Target, a DUF2969 family protein from Lactobacillaceae (possibly a single domain of it): MSKKNQNFTVTLSDEENQTQVKVNDNLVGIIQKNGDIFVGFVGEQRVISSAASVEEALNAILANYNLYH

Starting nanobody, numbered sequentially along the chain: DVQLVESGGGSVQAGGSLRLSCAASGKTSSILQMGWFRQAPGKEREGVAAGSRVSGSTYYADSVKGRFTVSLDNAENTVYLQMNSLKPEDTALYYCAADVLVGSTSLYRIYYYYWGQGTQVTVSS

Predicted structure:
């Protein structure tokens, strides 16, 4: 069986009001900038409310998303 | 390419401490961030902690905040996870991860994530 869980690619795509987070082309979350902080969502669930950076919000999204569906 | 090797796993009693290490080799100058994921039997893999080589920022999952500390040694291309006040719920295979930026435009950024093979942590009551 092919090992589709080895390494993976994350794409952050900036839109007007949010950044889409995709893992291997699958949308897994979004990041919204609110002033100087970032809010991260997986689906409708807010997984981080006040990240100091896009990277912190990304890490929260990846921590709360099942990478190996 | 980047290779990651974890070490430092083991068995401890609840309340104990362990320190995990992960050494990176290969094209390590491109690594932006290193961190840790874990997977318990019958559960999905979850993120634990990460540190940026660029900004020095850290991230912790809510379940480990105050107990775990991630740190980076950029000269040795090594990330550490200091795990204190361990609970049976922390029992898992712990994977090191590293990302590199492989594409960037004004509209998007693309990161490639590498994994280690994992090191087992077992916490008994």
């Amino acid at each position: 069986m092919s090992k589709k869980n080895q390494n993976f690619t994350v794409t952050l795509s900036d839109e007007e009001n949010q950044t889409q987070v995709k893992v291997n082309d699958n949308l897994v979350g979004i990041i919204q900038k609110n002033g100087d902080i970032f809010v991260g969502f997986v689906g409708e669930q807010r997984v981080i409310s006040s990240a100091a950076s896009v990277e912190e919000a990304l890490n929260a999204i990846l921590a709360n998303y099942n990478l190996y569906h | 390419d980047v290779q990651l090797v974890e070490s430092g796993g083991g068995s401890v009693q609840a309340g104990g401490s362990l320190r995990l290490s992960c050494a990176a080799s290969g094209k390590t100058s491109s690594i932006l961030q290193m961190g840790w994921f874990r997977q318990a039997p019958g559960k999905e893999r979850e993120g634990v902690a990460a540190g940026s080589r660029v900004s020095g920022s850290t991230y912790y999952a809510d379940s480990v905040k105050g107990r775990f500390t991630v740190s980076l040694d950029n000269a040795e291309n090594t990330v550490y996870l200091q795990m204190n006040s361990l609970k049976p719920e922390d029992t898992a295979l712990y994977y090191c991860a590293a990302d590199v930026l492989v594409g960037s435009t004004s509209l998007y950024r693309i990161y490639y994530y590498y994994w280690g093979q994992g090191t087992q942590v077992t916490v008994s009551s």

The site combines a strand with a helix. The binder's CDR3 pairs backbone to backbone with target Phe8, Val10, Leu12 and Asp14, while CDR1, CDR2 and the framework meet the helix around target Asn59, Leu62 and Asn66. Every structure and binding effect here is computed, and none has been measured. Each candidate carries swaps in the binder and is compared with the reference, the best design so far.

Under the L107R/Y112T variant, interaction with the target is predicted to be disfavoured. In the reference, binder Leu107 pairs with the backbone of target Asp14, and binder Tyr112 hydrogen-bonds to target Asn7 and rests against it. The candidate finds no reliable pose, so neither CDR3 swap can be singled out.

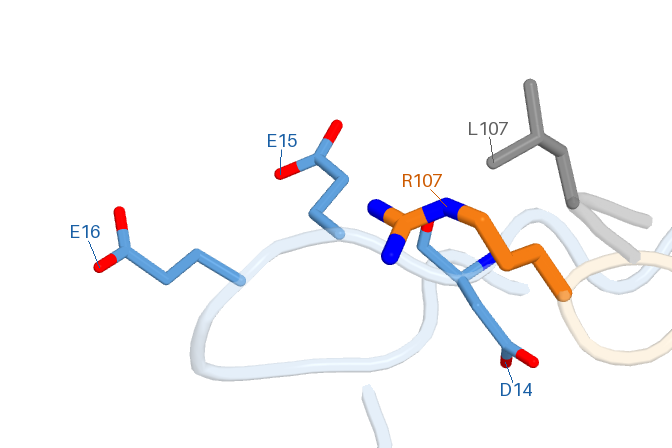
L107R on the reference pose near target Asp14, Glu15 and Glu16, with the old side chain gray, the new one orange and target residues blue. Dashes in these pictures mark polar contacts in a single prediction; the text follows the consensus of the predictions, so the two can differ.

Predicted effect on affinity, S52A/R109L/Y114L: strongly detrimental. Binder Ser52 and Tyr114 contribute little contact, but Arg109 lies against target Leu12 and forms a salt bridge with target Asp14. Leucine cannot supply that charge, a possible cause, though the docking is too uncertain to tell.

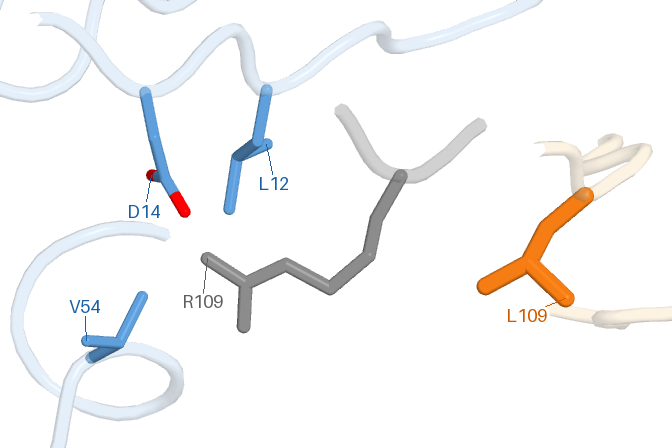
R109L on the reference pose near target Leu12, Asp14 and Val54.

The complex bearing L32Y/L107R/Y112T is predicted to be about as tight as the reference. It docks differently: binder Arg107 only grazes target Val10 to Leu12, Thr112 moves to target Lys4 and Asn5, and Tyr32 in CDR1 brushes the helix. Adding L32Y seems to offset the first candidate's loss, but in another binding mode. The reference stays.

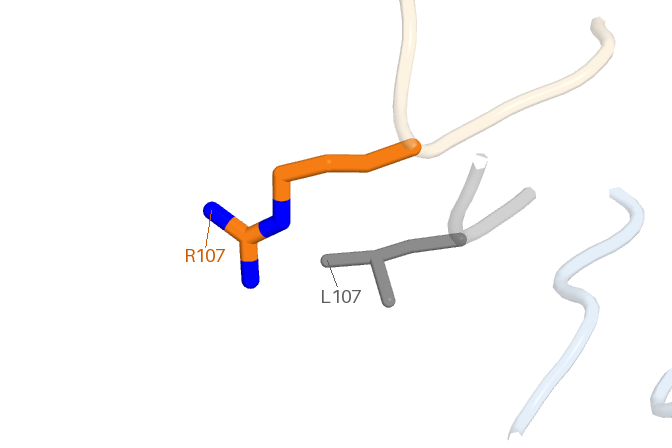
L107R, with the old binder laid onto the new pose and no target residue close enough to draw.

Under Y108F/I110Y, modelled interaction is heavily disfavoured. Binder Tyr108, which lies on target Ser13, loses its hydroxyl, and Ile110, in faint contact with target Thr9 to Thr11, becomes a bulky ring. No dependable structure emerges to show which matters.

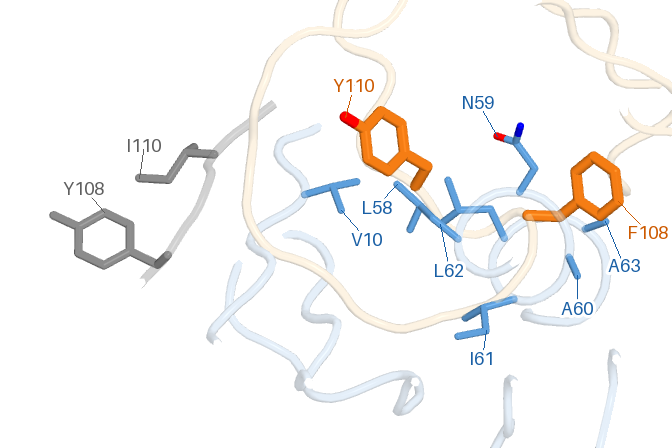
I110Y and Y108F on the reference pose, with target Val10 and Leu58 to Ala63.

Expected effect on affinity, A50Y/Y108F/Y111R: severely detrimental. Binder Ala50, at the edge of target Asn59, grows much larger, and a charge replaces the Tyr111 ring that covers target Leu12. Either could disturb the fit, as could the lost hydroxyl at 108, but the pose is unresolved.

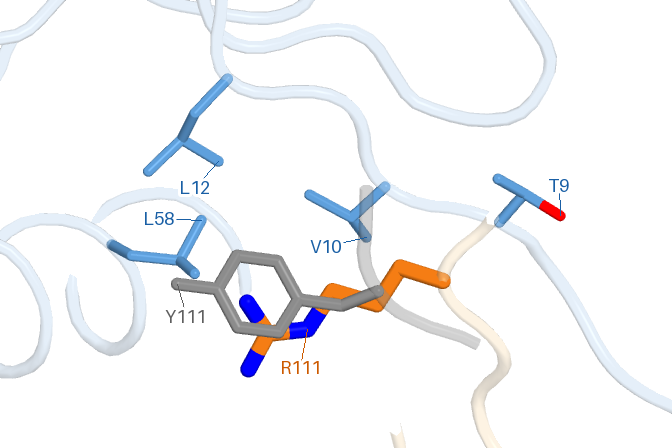
Y111R on the reference pose near target Val10, Leu12 and Leu58.

With D99L/Y112T, the predicted complex is tighter. Binder Asp99 in CDR3 had no steady partner, whereas Leu99 meets target Leu62, plausibly a better neighbour for a hydrocarbon than for a carboxylate. Binder Thr112 gives up target Asn7 and hydrogen-bonds to the backbone of target Phe8. The pose shifts, bringing binder Leu32 onto target Glu55 and taking binder Glu44 off target Asn66. Both swaps enter the reference, with the credit undivided.

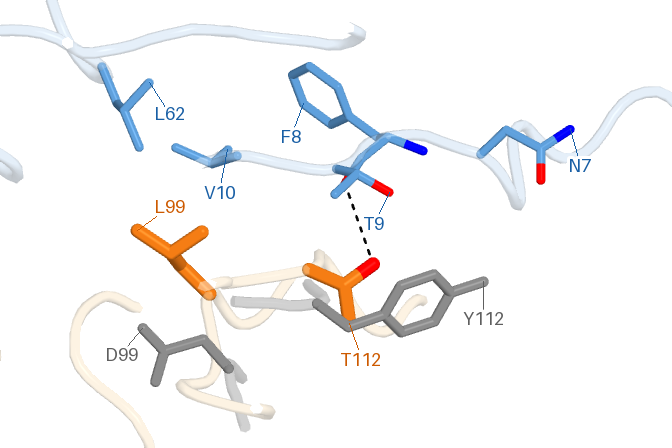
Y112T and D99L with target Asn7 to Val10 and Leu62.

Under R109M/Y111W/Y113L, interaction is computed to be strongly disfavoured. All three sit along the pairing stretch of CDR3, where Tyr111 covers target Leu12 and Leu58, and Tyr113 lies on target Phe8 while hydrogen-bonding to target Asn66. Reshaping them together may spoil the fit, and no trustworthy pose remains.

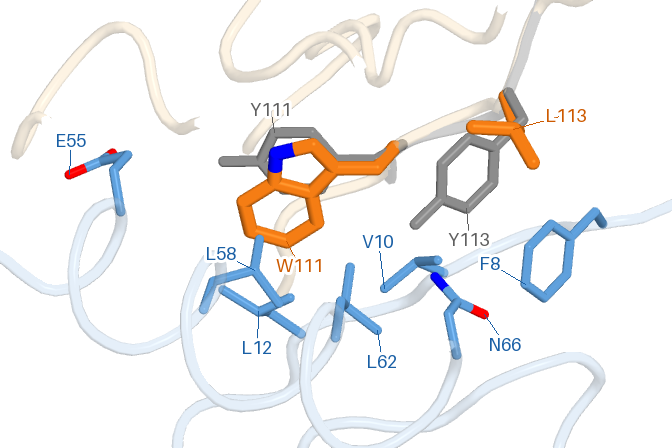
Y111W and Y113L on the reference pose near target Phe8, Leu12, Leu58 and Asn66.

Predicted effect on affinity, S52D/L107R: beneficial. Binder Asp52 in CDR2 keeps serine's hydrogen bond to target Asn59, and Arg107 keeps the backbone pairing with target Asp14. Arginine may suit the acidic stretch at target Asp14 and Glu15, but the nearly unchanged contacts do not explain the gain. Both swaps are carried forward.

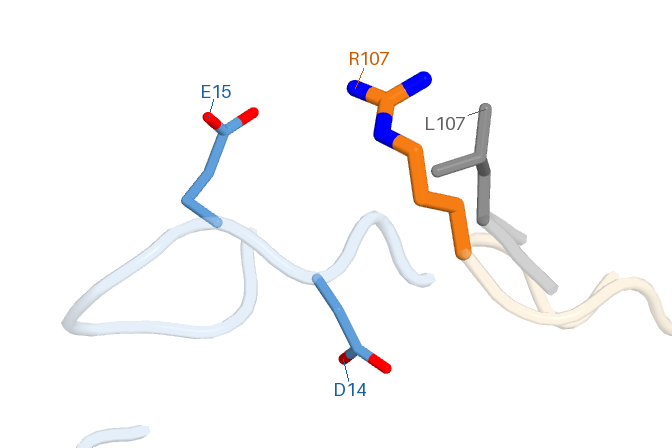
L107R beside target Asp14 and Glu15.

The complex bearing L32Y/Y111M is expected to be much looser. Binder Met111 pairs with target Phe8 instead of Val10 and leaves target Leu12 and Leu58, so the strand has slipped out of register. Binder Tyr32 only skims target Glu55 and Asn59, where leucine sat firmly.

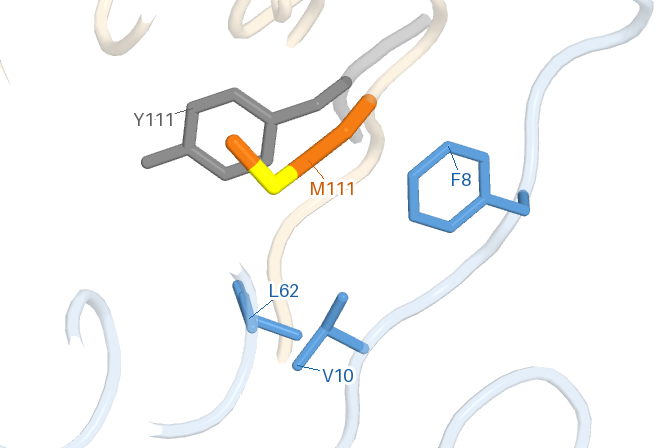
Y111M near target Phe8, Val10 and Leu62, with the old binder laid onto the new pose.

Under L32Y alone, modelled interaction is favoured. Binder Tyr32 lies against target Glu55, and its backbone hydrogen-bonds to target Asn59. Binder Tyr111 also gains a hydrogen bond to target Glu55, and these polar additions apparently outweigh losses that include the salt bridge from binder Arg109 to target Asp14. This becomes the reference, and points to Y111M as the damaging swap in the previous candidate.

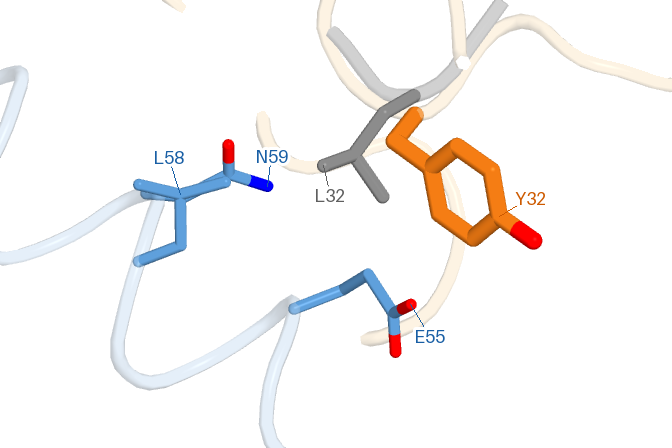
L32Y with target Glu55, Leu58 and Asn59.

Computed effect on affinity, D52Y/R107N: strongly detrimental. Binder Tyr52 still touches target Asn59 but loses aspartate's hydrogen bond. Binder Asn107 retains the pairing with target Asp14, without arginine's extra bond or charge. The pose shifts and binder Tyr32 also loses its bond to target Asn59, suggesting that the ring fits this polar spot poorly, though the swaps are not separated.

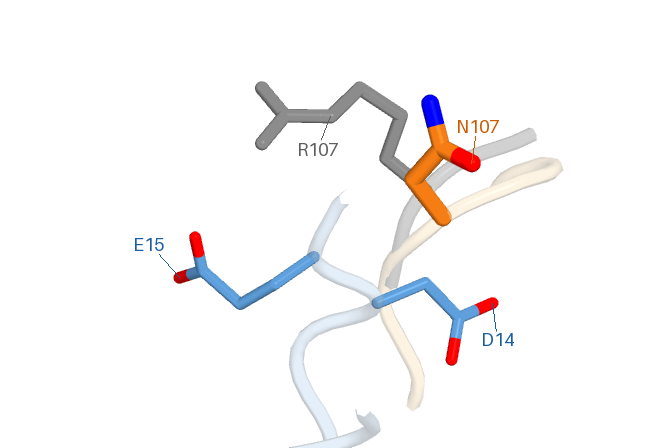
R107N beside target Asp14 and Glu15.

With L99F/R107N/Y113W, the complex is predicted to be far looser. Binder Phe99 reaches target Phe8 and Asn66 as well as Leu62, but the strand slips: binder Asn107 pairs with target Leu12, and Trp113 with target Asn5. Binder Tyr32 and Gln33 lose their bonds to target Asn59. The larger rings may push the partners out of alignment.

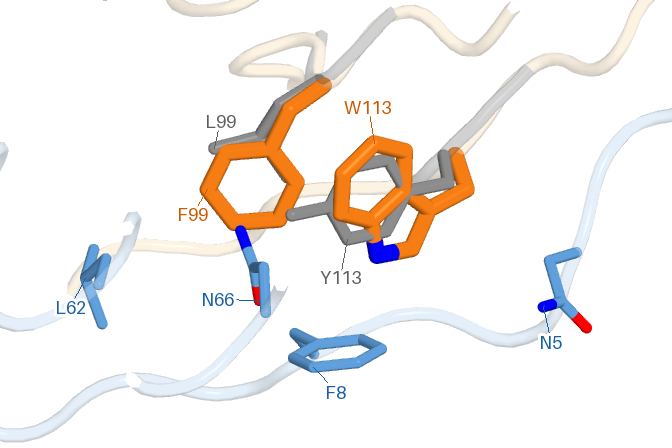
Y113W and L99F near target Asn5, Phe8, Leu62 and Asn66, with the old binder laid onto the new pose.

Under R53T/V54Y/S106G, interaction is predicted to be favoured. Binder positions 53 and 54 in CDR2 have no steady target contact before or after, and Gly106 drops serine's faint touch on target Asp14. The contacts offer no explanation, although an effect on loop shape is possible. All three swaps join the reference.

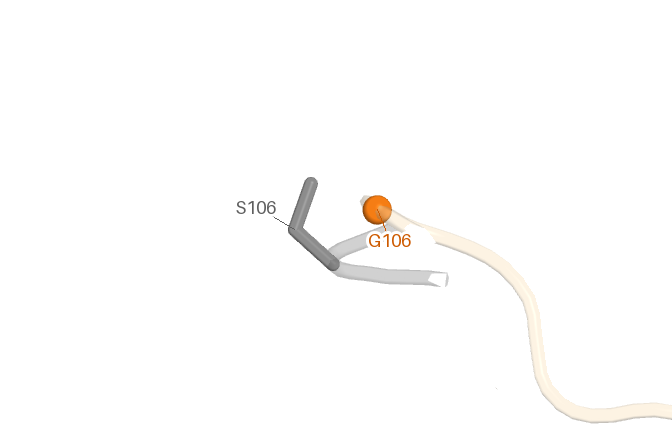
S106G, with no target residue close enough to draw.

Expected effect on affinity, L99Y: strongly detrimental. Binder Tyr99 leaves target Leu62 for Asn66. Binder Gln33 loses target Asn59, and framework Gly47 loses its backbone bond to target Asn66. This lone swap, consistent with the phenylalanine candidate, suggests that the space beside target Leu62 suits leucine better than an aromatic ring.

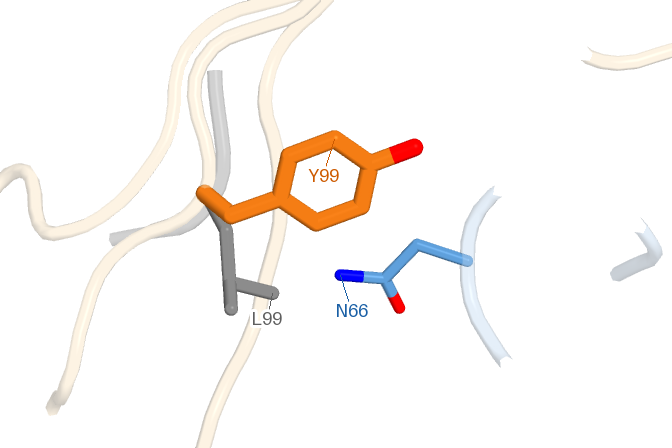
L99Y near target Asn66, with the old binder laid onto the new pose.

The modelled complex bearing I110Q/Y111W is much looser. Binder Gln110 settles on target Thr9, and Trp111 preserves the register and the contact with target Leu12 and Leu58. It loses tyrosine's hydrogen bond to target Glu55, however, and binder Gln33 shifts its bond to the backbone of target Asn59. Hydrophobic bulk at 111 may not be enough, though Gln110 could share the blame.

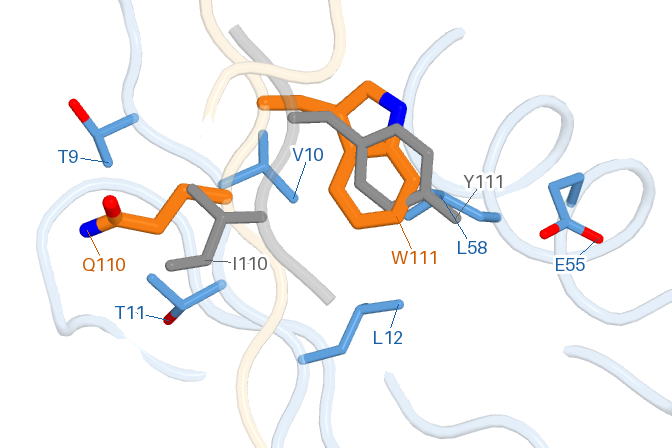
Y111W and I110Q with target Thr9 to Leu12, Glu55 and Leu58.

Under S55L/R109E, computed interaction is heavily disfavoured. Binder Ser55 in CDR2 rested on target Glu56, and Arg109 on target Leu12 and Val54. Glutamate brings negative charge toward an already acidic surface, so repulsion is plausible, but the candidate has no credible pose to confirm it.

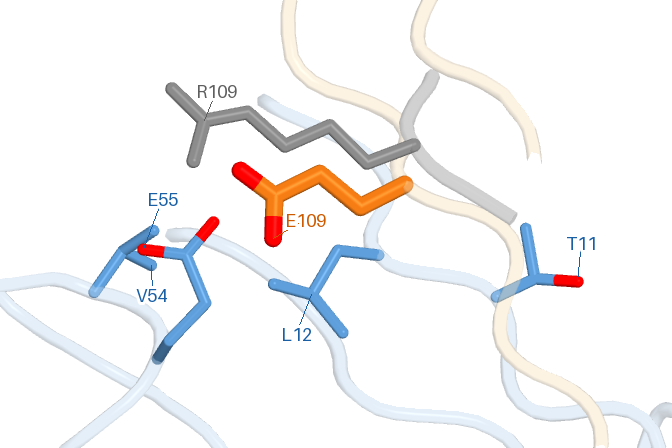
R109E on the reference pose near target Leu12, Val54 and Glu55.

Predicted effect on affinity, Y59L/Y113L: severely detrimental. Binder Leu59 in CDR2 keeps target Ala60 but no longer reaches Ala63. Binder Leu113 holds target Phe8 but has no hydroxyl for target Asn66. The pose shifts, and binder Tyr32, Gly47 and Asp52 lose bonds to the helix, suggesting that the tyrosines help seat it.

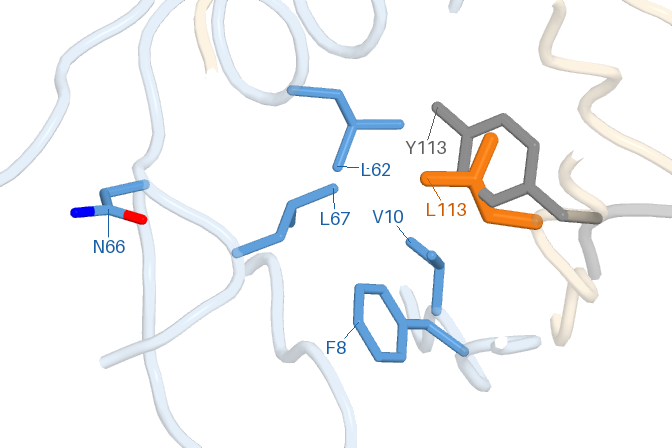
Y113L with target Phe8, Val10, Leu62 and Asn66.

With Y32F/Y113A, the complex is expected to be far looser. Binder Phe32 moves off target Glu55 and touches target Asn59 without the backbone bond. Binder Ala113 abandons target Phe8 and Asn66 and pairs with target Asn5. The missing ring at 113 may let the strand slide, although the lost hydroxyl at 32 could contribute.

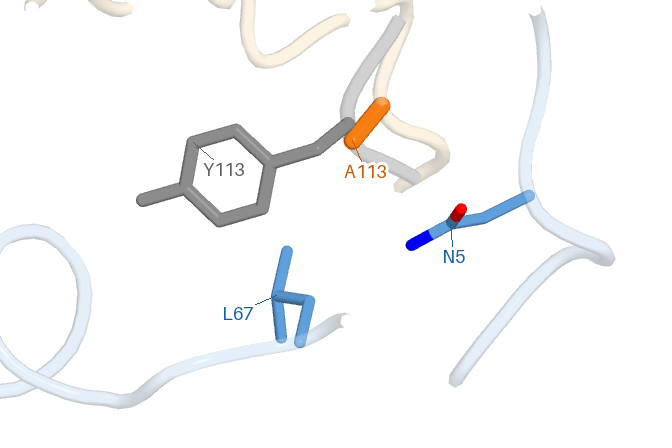
Y113A near target Asn5 and Leu67, with the old binder laid onto the new pose.

Under S55Y/Y111E, interaction is predicted to be strongly disfavoured. Binder Tyr55 adds contact with target Glu55 and a hydrogen bond to target Ser53. Binder Glu111, however, leaves target Leu12, Glu55 and Leu58 and pairs with target Phe8, the slip seen with methionine. That recurrence suggests the ring at 111 helps hold the register.

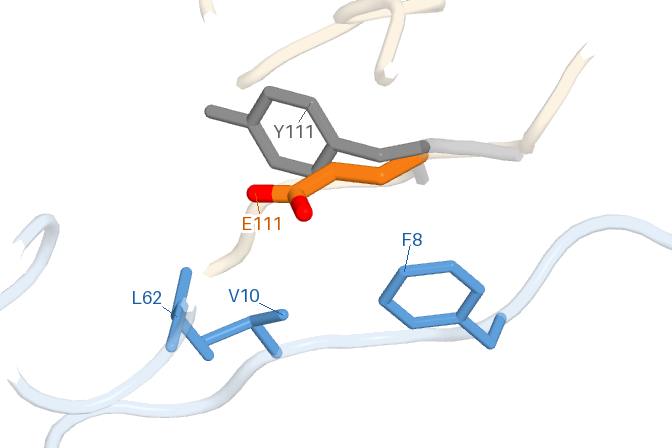
Y111E near target Phe8, Val10 and Leu62, with the old binder laid onto the new pose.

The best design carries L32Y/S52D/R53T/V54Y/D99L/S106G/L107R/Y112T and is predicted to bind far better than the start, with a confidently modelled interface: DVQLVESGGGSVQAGGSLRLSCAASGKTSSIYQMGWFRQAPGKEREGVAAGDTYSGSTYYADSVKGRFTVSLDNAENTVYLQMNSLKPEDTALYYCAALVLVGSTGRYRIYTYYWGQGTQVTVSS

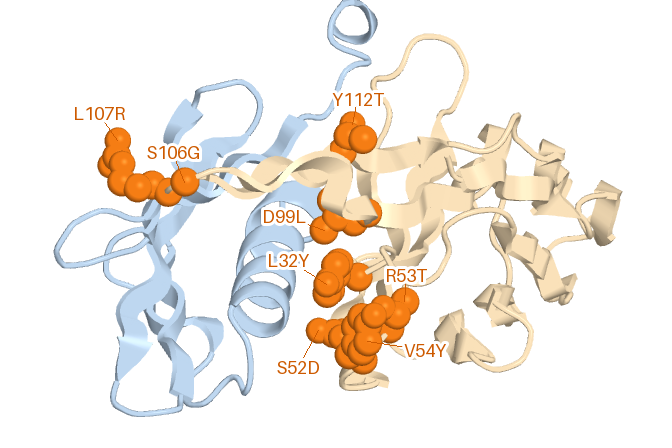
The final complex, with the target pale blue, the binder pale orange and side chains that differ from the start as orange spheres.

The predictions favour a CDR3 held in register, with binder positions 107, 109, 111 and 113 paired to target Asp14, Leu12, Val10 and Phe8. They favour tyrosine at 111 and 113, where the rings cover target Leu12, Leu58 and Phe8 and the hydroxyls can reach target Glu55 and Asn66. Arginine appears to suit 107, which ends in a salt bridge with target Glu15, and 109, although neither is tested alone. Threonine at 112 bonds to the target strand's backbone.

Against the helix, the models prefer leucine at binder 99 for target Leu62, tyrosine at 32 for target Glu55, and compact polar partners for target Asn59, here Gln33 and Asp52. Binder Tyr59 covers target Ala60 and Ala63, while framework Phe37 and Gly47 hold target Asn66. The predictions argue against an aromatic ring at 99, replacing the tyrosines at 111 and 113 and, less certainly, a large ring at 52 or an acid at 109. They also disfavour new contacts that come at the cost of the strand register or the hydrogen bonds to target Asn59.